The target is a response regulator, or possibly one domain of it: MNHATAHARILLVEDNDAIRLMTTDILSDEGYTVVAAEDAEVALQQLQNLPVFDLLLSDICLPGMNGRDLADNARVLYPSLPIVFMTGFAGAASARKDFLASGMRLLTKPFTLRDLLDTVRTSL

The starting binder is a nanobody, numbered sequentially along its chain: QVQLQESGGGLVQAGGSLRLSCAASGRTISNYTMGWFRQAPGKEREFVATISWSGRITYYTDSVKGRFTISRDNAKNTVYLQMNSLKPDDTAVYYCAALDPSSIYFEPEENYDYWGQGTQVTVSS

Computed backbone of the complex, before any changes:
């Protein structure tokens, strides 16, 4: 049943160095393959590489192209790609309906280690 | 609970080195992300460095990058801060702290459950 998600490949997009490093470490320790990107341009480059990703985990507030634009671009390439947005309270309020759309979910900052792992697991 | 005791502080000339130790007792720190903070006279306590429970992730505030190295020895239940190329601006009381295991945010001091009493580092010209 859940065997396909044990070694899922995750694209993490987070511009805050501390959060990006810790999130990568936590997800990697759970057995996921994590590719981290500091901005949307690096993330778009990674999305064109093989093997494909099983989940896009992205901050909404990124320098330049925001996370919603990144998700739209990713969905052109991979229409069914699950997407989890990381956002603060203000961003969550403004984007809630979009996050309930097909395969998109929200992880509100600040989140705990458990919140992160549960959200990733249930999105795969 | 976790008790933390810092040692290794003292007076050193600019350009010198010190190694701080943080010995833990009461419980192993092997499952804790650990941090160092410092408080200079008249200033708020600030983040200096962190090391994840596995030891694989280290992170430093910009002003100490390349000069300070955090490490841990879980067998000795101890965390270290090697401080090289010290500057007068590094003068402060240095605190060791253990992060709330449920948190991934290691820069805010309010996320740390256990604190040492601090050790004074004074860097003279």
């Amino acid at each position: 049943m859940n065997h396909a998600t044990a070694h899922a490949r995750i694209l993490l997009v987070e511009d805050n160095d501390a959060i990006r490093l810790m999130t990568t470490d936590i997800l990697s320790d759970e057995g996921y393959t994590v590719v981290a990107a500091e901005d949307a341009e690096v993330a778009l480059q990674q999305l064109q590489n093989l093997p494909v990703f099983d989940l896009l985990l992205s901050d909404i507030c990124l320098p330049g192209m925001n996370g919603r634009d990144l998700a739209d671009n990713a969905r052109v390439l991979y229409p069914s790609l699950p997407i989890v947005f990381m956002t603060g309270f203000a961003g969550a309020a403004s984007a809630r309906k979009d996050f309930l759309a097909s395969g998109m979910r929200l992880l509100t900052k600040p989140f705990t280690l458990r919140d992160l792992l549960d959200t990733v697991r249930t999105s795969l | 609970q976790v008790q933390l005791q810092e040692s290794g502080g003292g007076l050193v000339q600019a350009g010198g080195s010190l190694r701080l130790s943080c010995a833990a007792s009461g419980r192993t720190i092997s499952n804790y992300t650990m941090g160092w903070f410092r408080q200079a006279p008249g200033k708020e306590r600030e983040f200096v460095a962190t090391i994840s429970w596995s030891g694989r992730i280290t992170y430093y505030t910009d002003s100490v990058k390349g000069r300070f190295t955090i490490s841990r020895d879980n067998a000795k239940n101890t965390v270290y801060l090697q401080m090289n190329s010290l500057k007068p601006d590094d003068t402060a009381v240095y605190y060791c702290a253990a992060l709330d295991p449920s948190s991934i945010y290691f820069e805010p001091e309010e996320n740390y459950d256990y604190w040492g009493q601090g050790t004074q580092v004074t860097v003279s010209s």

All structures and binding effects here are computed, and it would take experiments to confirm them.

We begin in the binder's CDR2 with Tyr59Asp, which is predicted to impair binding severely. The tyrosine lies against Asp17, Ala18 and Leu21 on a target helix, whereas the mutant cannot be placed reliably on the target. Aspartate gives up the broad ring and brings a negative charge near the target's Asp17, and either could contribute.

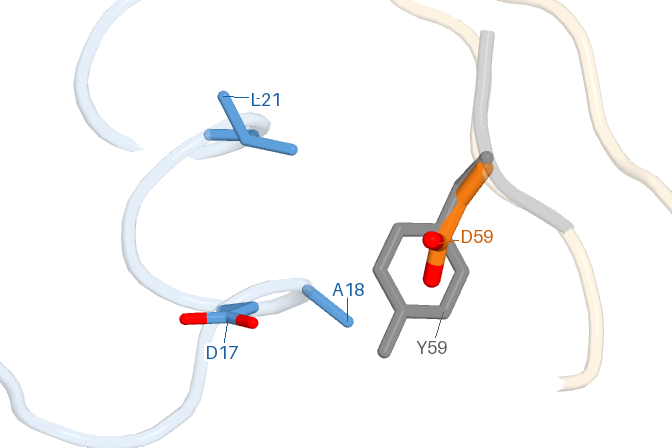
Tyr59Asp overlaid on the earlier pose near Asp17, Ala18 and Leu21, with the old side chain gray, the new one orange and target residues blue. Dashes in these pictures mark polar contacts in a single prediction; only those that persist from model to model count as bonds in the text.

At the same position, Tyr59Ile also has a strongly negative predicted effect. Isoleucine is uncharged and should suit the target's Ala18 and Leu21, yet no dependable complex emerges. Charge therefore seems not to be the whole story, and the ring's reach or flatness may matter.

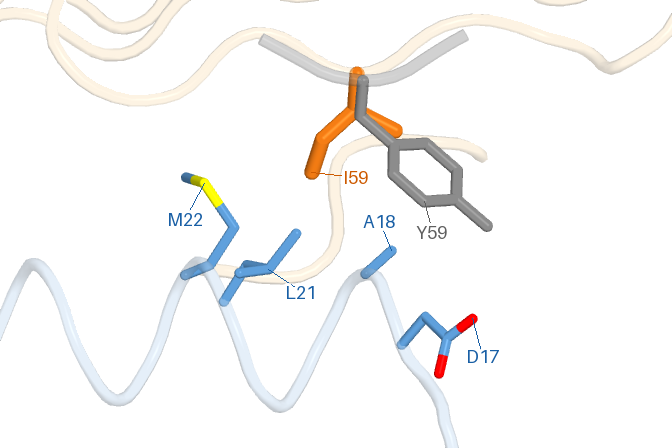
Tyr59Ile with the target's Asp17, Ala18, Leu21 and Met22.

In CDR3, Tyr105Phe is predicted to be very harmful. This tyrosine rests on the target's helical Ile19 and on Pro110 in a loop. Phenylalanine removes only the hydroxyl, but the binding mode becomes uncertain. That hints at a polar role for the hydroxyl, although the starting contacts do not show one.

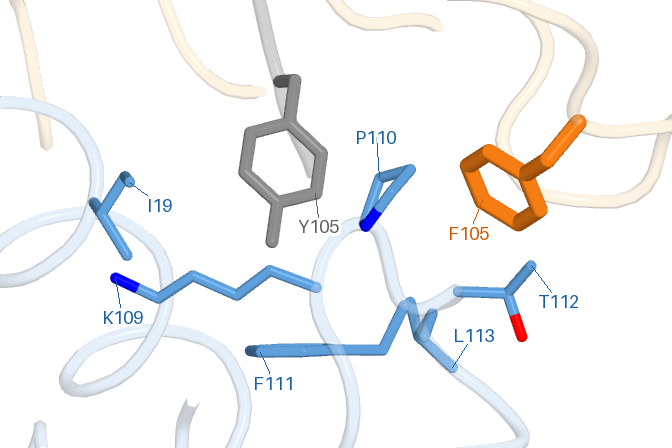
Tyr105Phe overlaid on the earlier pose, beside the target's Ile19 and Lys109 through Leu113.

Nearby in CDR3, Ser102Ile is predicted to weaken binding sharply. Ser102 makes a backbone-to-backbone hydrogen bond with the target's Leu113, and the mutant has no trustworthy pose. Isoleucine has the same backbone groups, so perhaps its bulky, branched side chain prevents the close approach this bond needs.

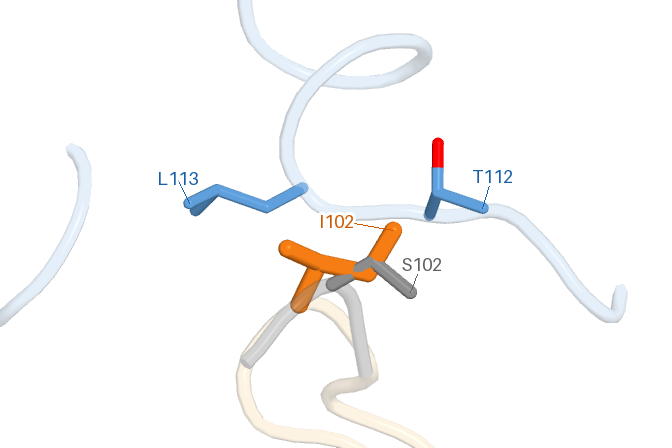
Ser102Ile beside the target's Thr112 and Leu113.

With Tyr59Leu, the predicted effect is again strongly negative. Leucine branches farther from the backbone than isoleucine, but it too leaves the complex poorly defined. Moving the branch apparently does not replace what the ring offers the target's Asp17, Ala18 and Leu21.

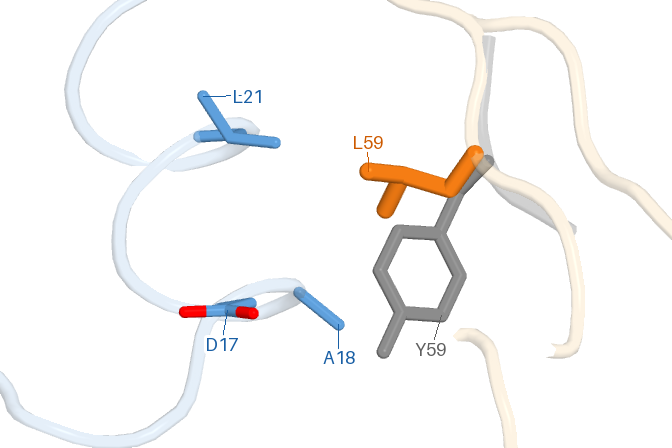
Tyr59Leu with the target's Asp17, Ala18 and Leu21.

Tyr105Leu is predicted to impair binding greatly. Leucine is hydrophobic, like the target's Ile19 and Pro110, but has neither ring nor hydroxyl, and no reliable pose is found. Together with phenylalanine, it suggests that a nonpolar side chain is not enough here.

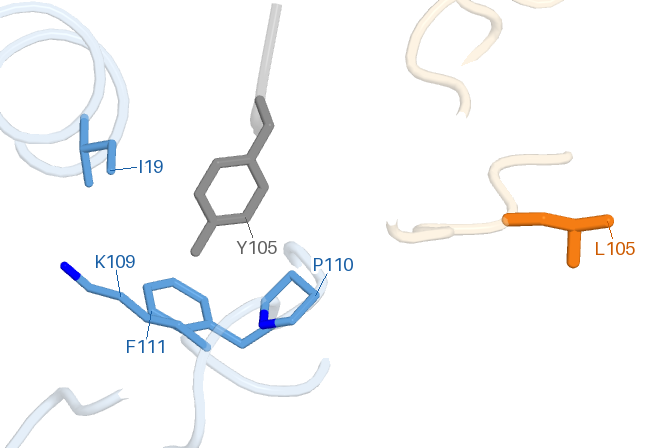
Tyr105Leu overlaid on the earlier pose near the target's Ile19, Lys109, Pro110 and Phe111.

The combination Arg56Lys/Pro101Ser/Ile104Val is predicted to be very harmful. In CDR2, Arg56 forms a salt bridge with the target's Asp29. In CDR3, Pro101 only grazes Leu113, while Ile104 nestles among Met22, Ile26, Phe111 and Leu113. The mutant's placement is uncertain. Lysine changes the geometry of the charge, serine may loosen the loop, and valine fills less space, but we cannot separate their effects.

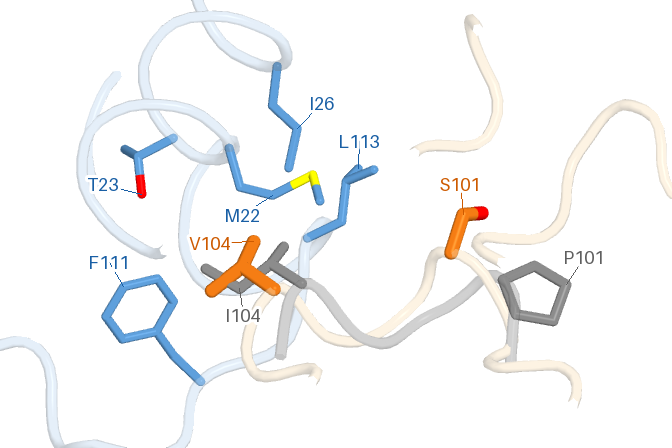
Ile104Val and Pro101Ser with the target's Met22, Thr23, Ile26, Phe111 and Leu113.

Back in CDR2, Ile57His has a large negative predicted effect. The isoleucine leans against the target's helical Asp25. Histidine might seem a reasonable partner for an acid, yet it yields no convincing complex. Its wider, polar ring may fit poorly against the helix.

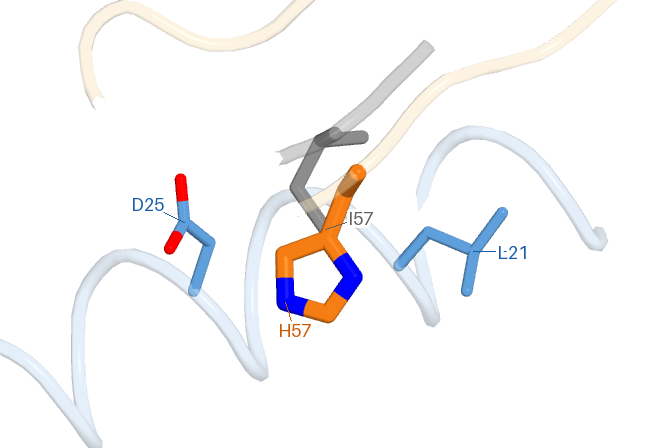
Ile57His beside the target's Leu21 and Asp25.

Ile104Tyr is predicted to damage binding heavily. The isoleucine occupies a hydrophobic patch formed by the target's Met22, Ile26, Phe111 and Leu113, and with tyrosine the pose is no longer dependable. A long ring with a polar tip is plausibly too much for that space.

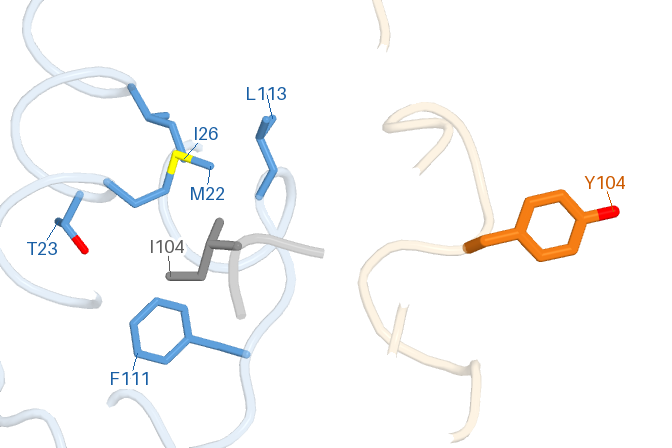
Ile104Tyr overlaid on the earlier pose among the target's Met22, Thr23, Ile26, Phe111 and Leu113.

For Tyr59Val, the predicted effect is strongly negative, and again the binder has no well-defined placement. Valine probably covers little of the target's Asp17, Ala18 and Leu21. Every replacement so far lacks a ring, which is consistent with a need for a broad aromatic side chain.

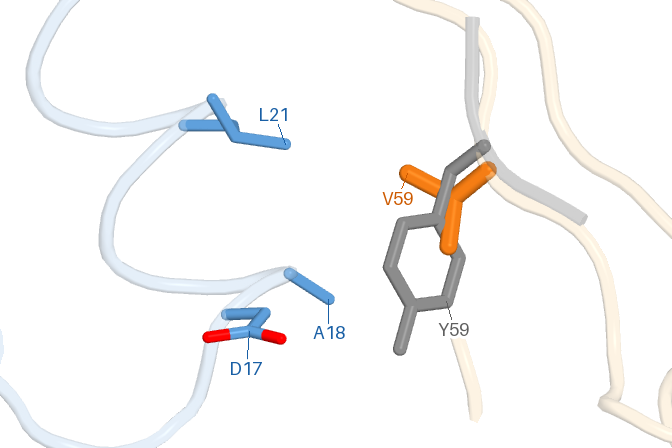
Tyr59Val with the target's Asp17, Ala18 and Leu21.

Thr33Asn/Trp53Phe/Ser102Ala is predicted to be very harmful. Thr33, in CDR1, touches the target's Met22; Trp53, in CDR2, just brushes Asp29; and Ser102 makes the backbone bond to Leu113. No reliable complex remains to inspect. Asparagine is a more polar neighbor for methionine, phenylalanine shrinks the ring, and alanine drops a hydroxyl, but none can be singled out.

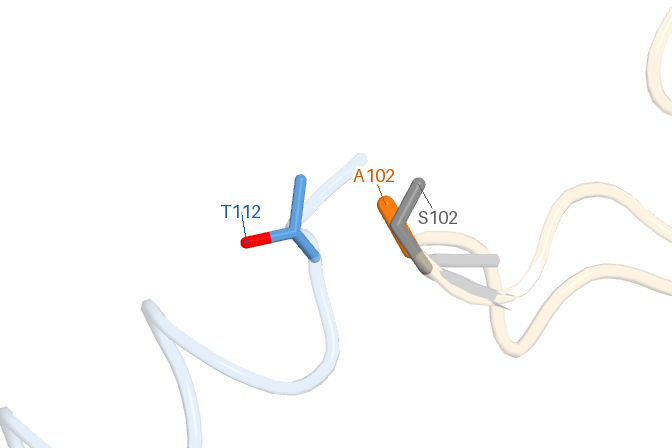
Ser102Ala beside the target's Thr112.

Ile57Val is predicted to improve binding. Valine keeps the contact with the target's Asp25 and adds one with Leu21, while the neighboring binder residue Arg56 now also lies against Asp25. Trimming one carbon may let CDR2 settle closer to the helix, which would also fit the result with the larger histidine. This becomes the best design so far, and we carry Val57 forward.

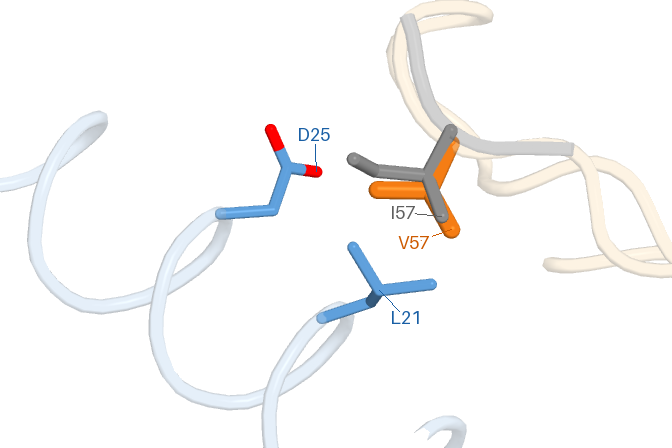
Ile57Val with the target's Leu21 and Asp25.

On that background, Ile104Leu is predicted to impair binding. Isoleucine here contacts the target's Ile26, Phe111 and Leu113; leucine keeps the first two but loses Leu113. Meanwhile, contact with the target's Met22 passes from the binder's Thr33 to Val57. Since leucine and isoleucine are the same size, this patch appears sensitive to shape. We keep Ile104.

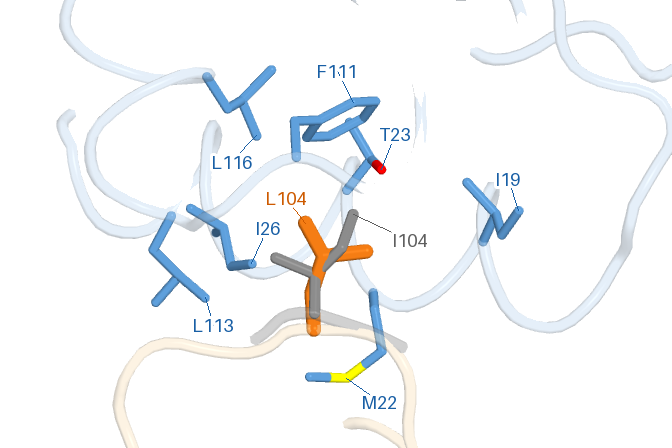
Ile104Leu among the target's Ile19, Met22, Thr23, Ile26, Phe111, Leu113 and Leu116.

Phe106Ile, in CDR3 of the Val57 design, is predicted to be helpful. Both side chains contact the target's Ala18 and Met22, so the ring seems dispensable. Val57 again takes over from Thr33 against Met22, but that also happened with Ile104Leu, so the contacts do not really explain the gain. A compact side chain may simply fit the helix better. The best design so far now carries Ile57Val/Phe106Ile.

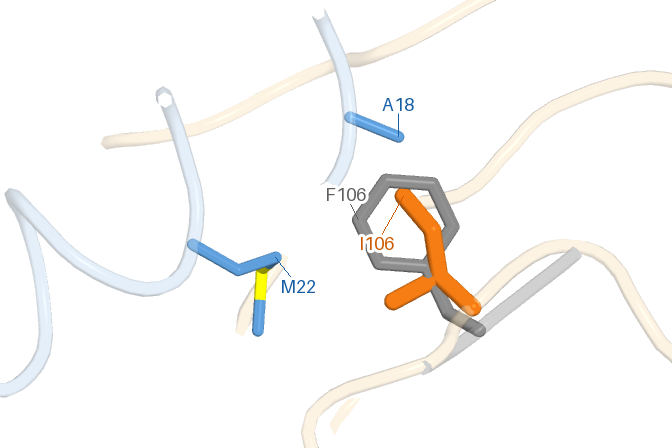
Phe106Ile with the target's Ala18 and Met22.

Adding Arg56Lys/Tyr59Arg/Ser102Leu has a strongly negative predicted effect. Before the change, Arg56 forms salt bridges with the target's Asp25 and Asp29, Tyr59 rests on Asp17 and Ala18, and Ser102 bonds to the Leu113 backbone. Afterward, the pose is uncertain. Arginine at 59 could in principle pair with Asp17, but any such benefit fails to carry the combination. We cannot assign the loss to one mutation, and none is kept.

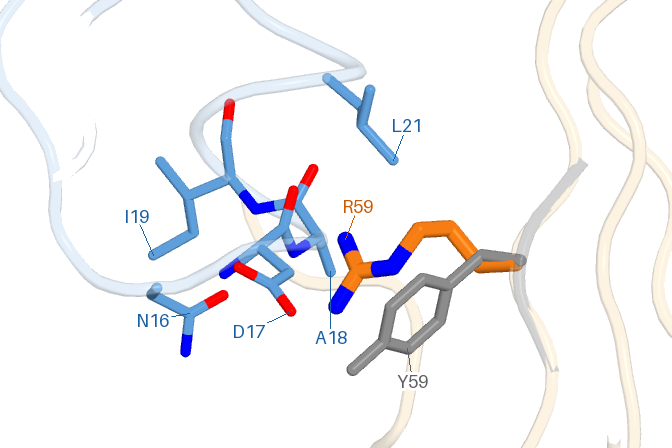
Tyr59Arg overlaid on the earlier pose near the target's Asn16, Asp17, Ala18, Ile19 and Leu21.

Pro101Lys/Ser103Asn/Glu107Leu, all in CDR3 of the best design so far, is predicted to improve binding. Lys101, like the proline, only skims the target's Leu113, and position 103 has no consistent target contact before or after. Leu107 rests against Ala18, which glutamate scarcely reached, while the binder's Ile106 lets go of Ala18. Leucine is a natural partner for alanine's methyl group, and removing an acid near this acidic helix may help. Still, the mutations came together, so we keep all three without crediting any one.

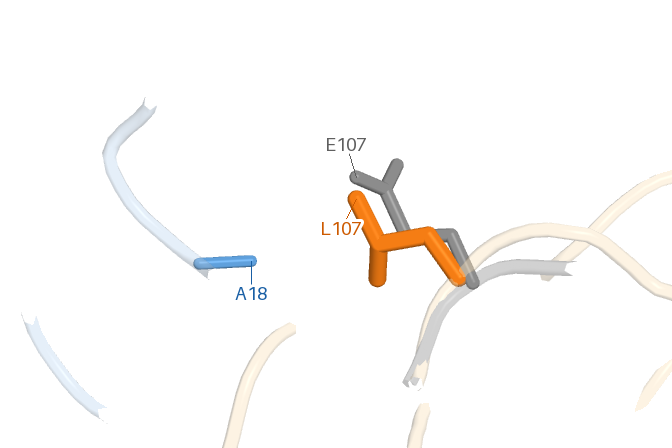
Glu107Leu beside the target's Ala18.

The best design overall therefore carries Ile57Val/Pro101Lys/Ser103Asn/Phe106Ile/Glu107Leu. It is predicted to bind far better than the starting nanobody, and its interface is modelled with confidence.

Its sequence is: QVQLQESGGGLVQAGGSLRLSCAASGRTISNYTMGWFRQAPGKEREFVATISWSGRVTYYTDSVKGRFTISRDNAKNTVYLQMNSLKPDDTAVYYCAALDKSNIYILPEENYDYWGQGTQVTVSS

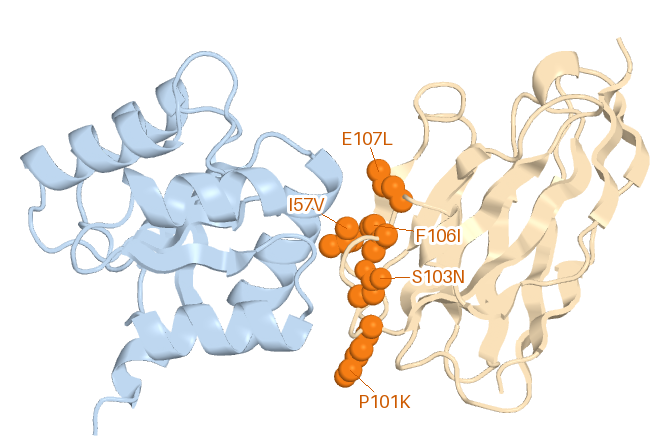
The whole final complex, with the target pale blue, the binder pale orange and the side chains that differ from the start as orange spheres.

So what does this target want? Along its helix, the predictions favor compact hydrophobic side chains from the binder: Val57 against Leu21, Met22 and Asp25, Ile106 against Met22, and, less certainly, Leu107 against Ala18. Tyr59 supplies a broad ring over Asp17 and Ala18, and Ser52 also touches Met22. The target's acids are met by Arg56, which pairs with Asp25 and Asp29, and by Ser54, which hydrogen-bonds to Asp25. Lysine at 56 appears only in unfavorable combinations, so its own effect is unresolved.

Around the target's loop, the predictions favor isoleucine at binder position 104, fitted against Ile26, Phe111 and Leu113, and serine at 102, whose backbone bonds to that of Leu113. They also favor tyrosine at 105, which in the final model contacts Ile19, Pro110 and Phe111 and hydrogen-bonds to the Phe111 backbone, a possible reason phenylalanine cannot stand in for it.

The predictions argue against aliphatic or acidic residues at 59, nonpolar substitutes at 105, a bulky branch at 102, histidine at 57, and leucine or tyrosine at 104. They favor keeping those tyrosines and the CDR3 anchors intact while adjusting the hydrophobic fit along the helix.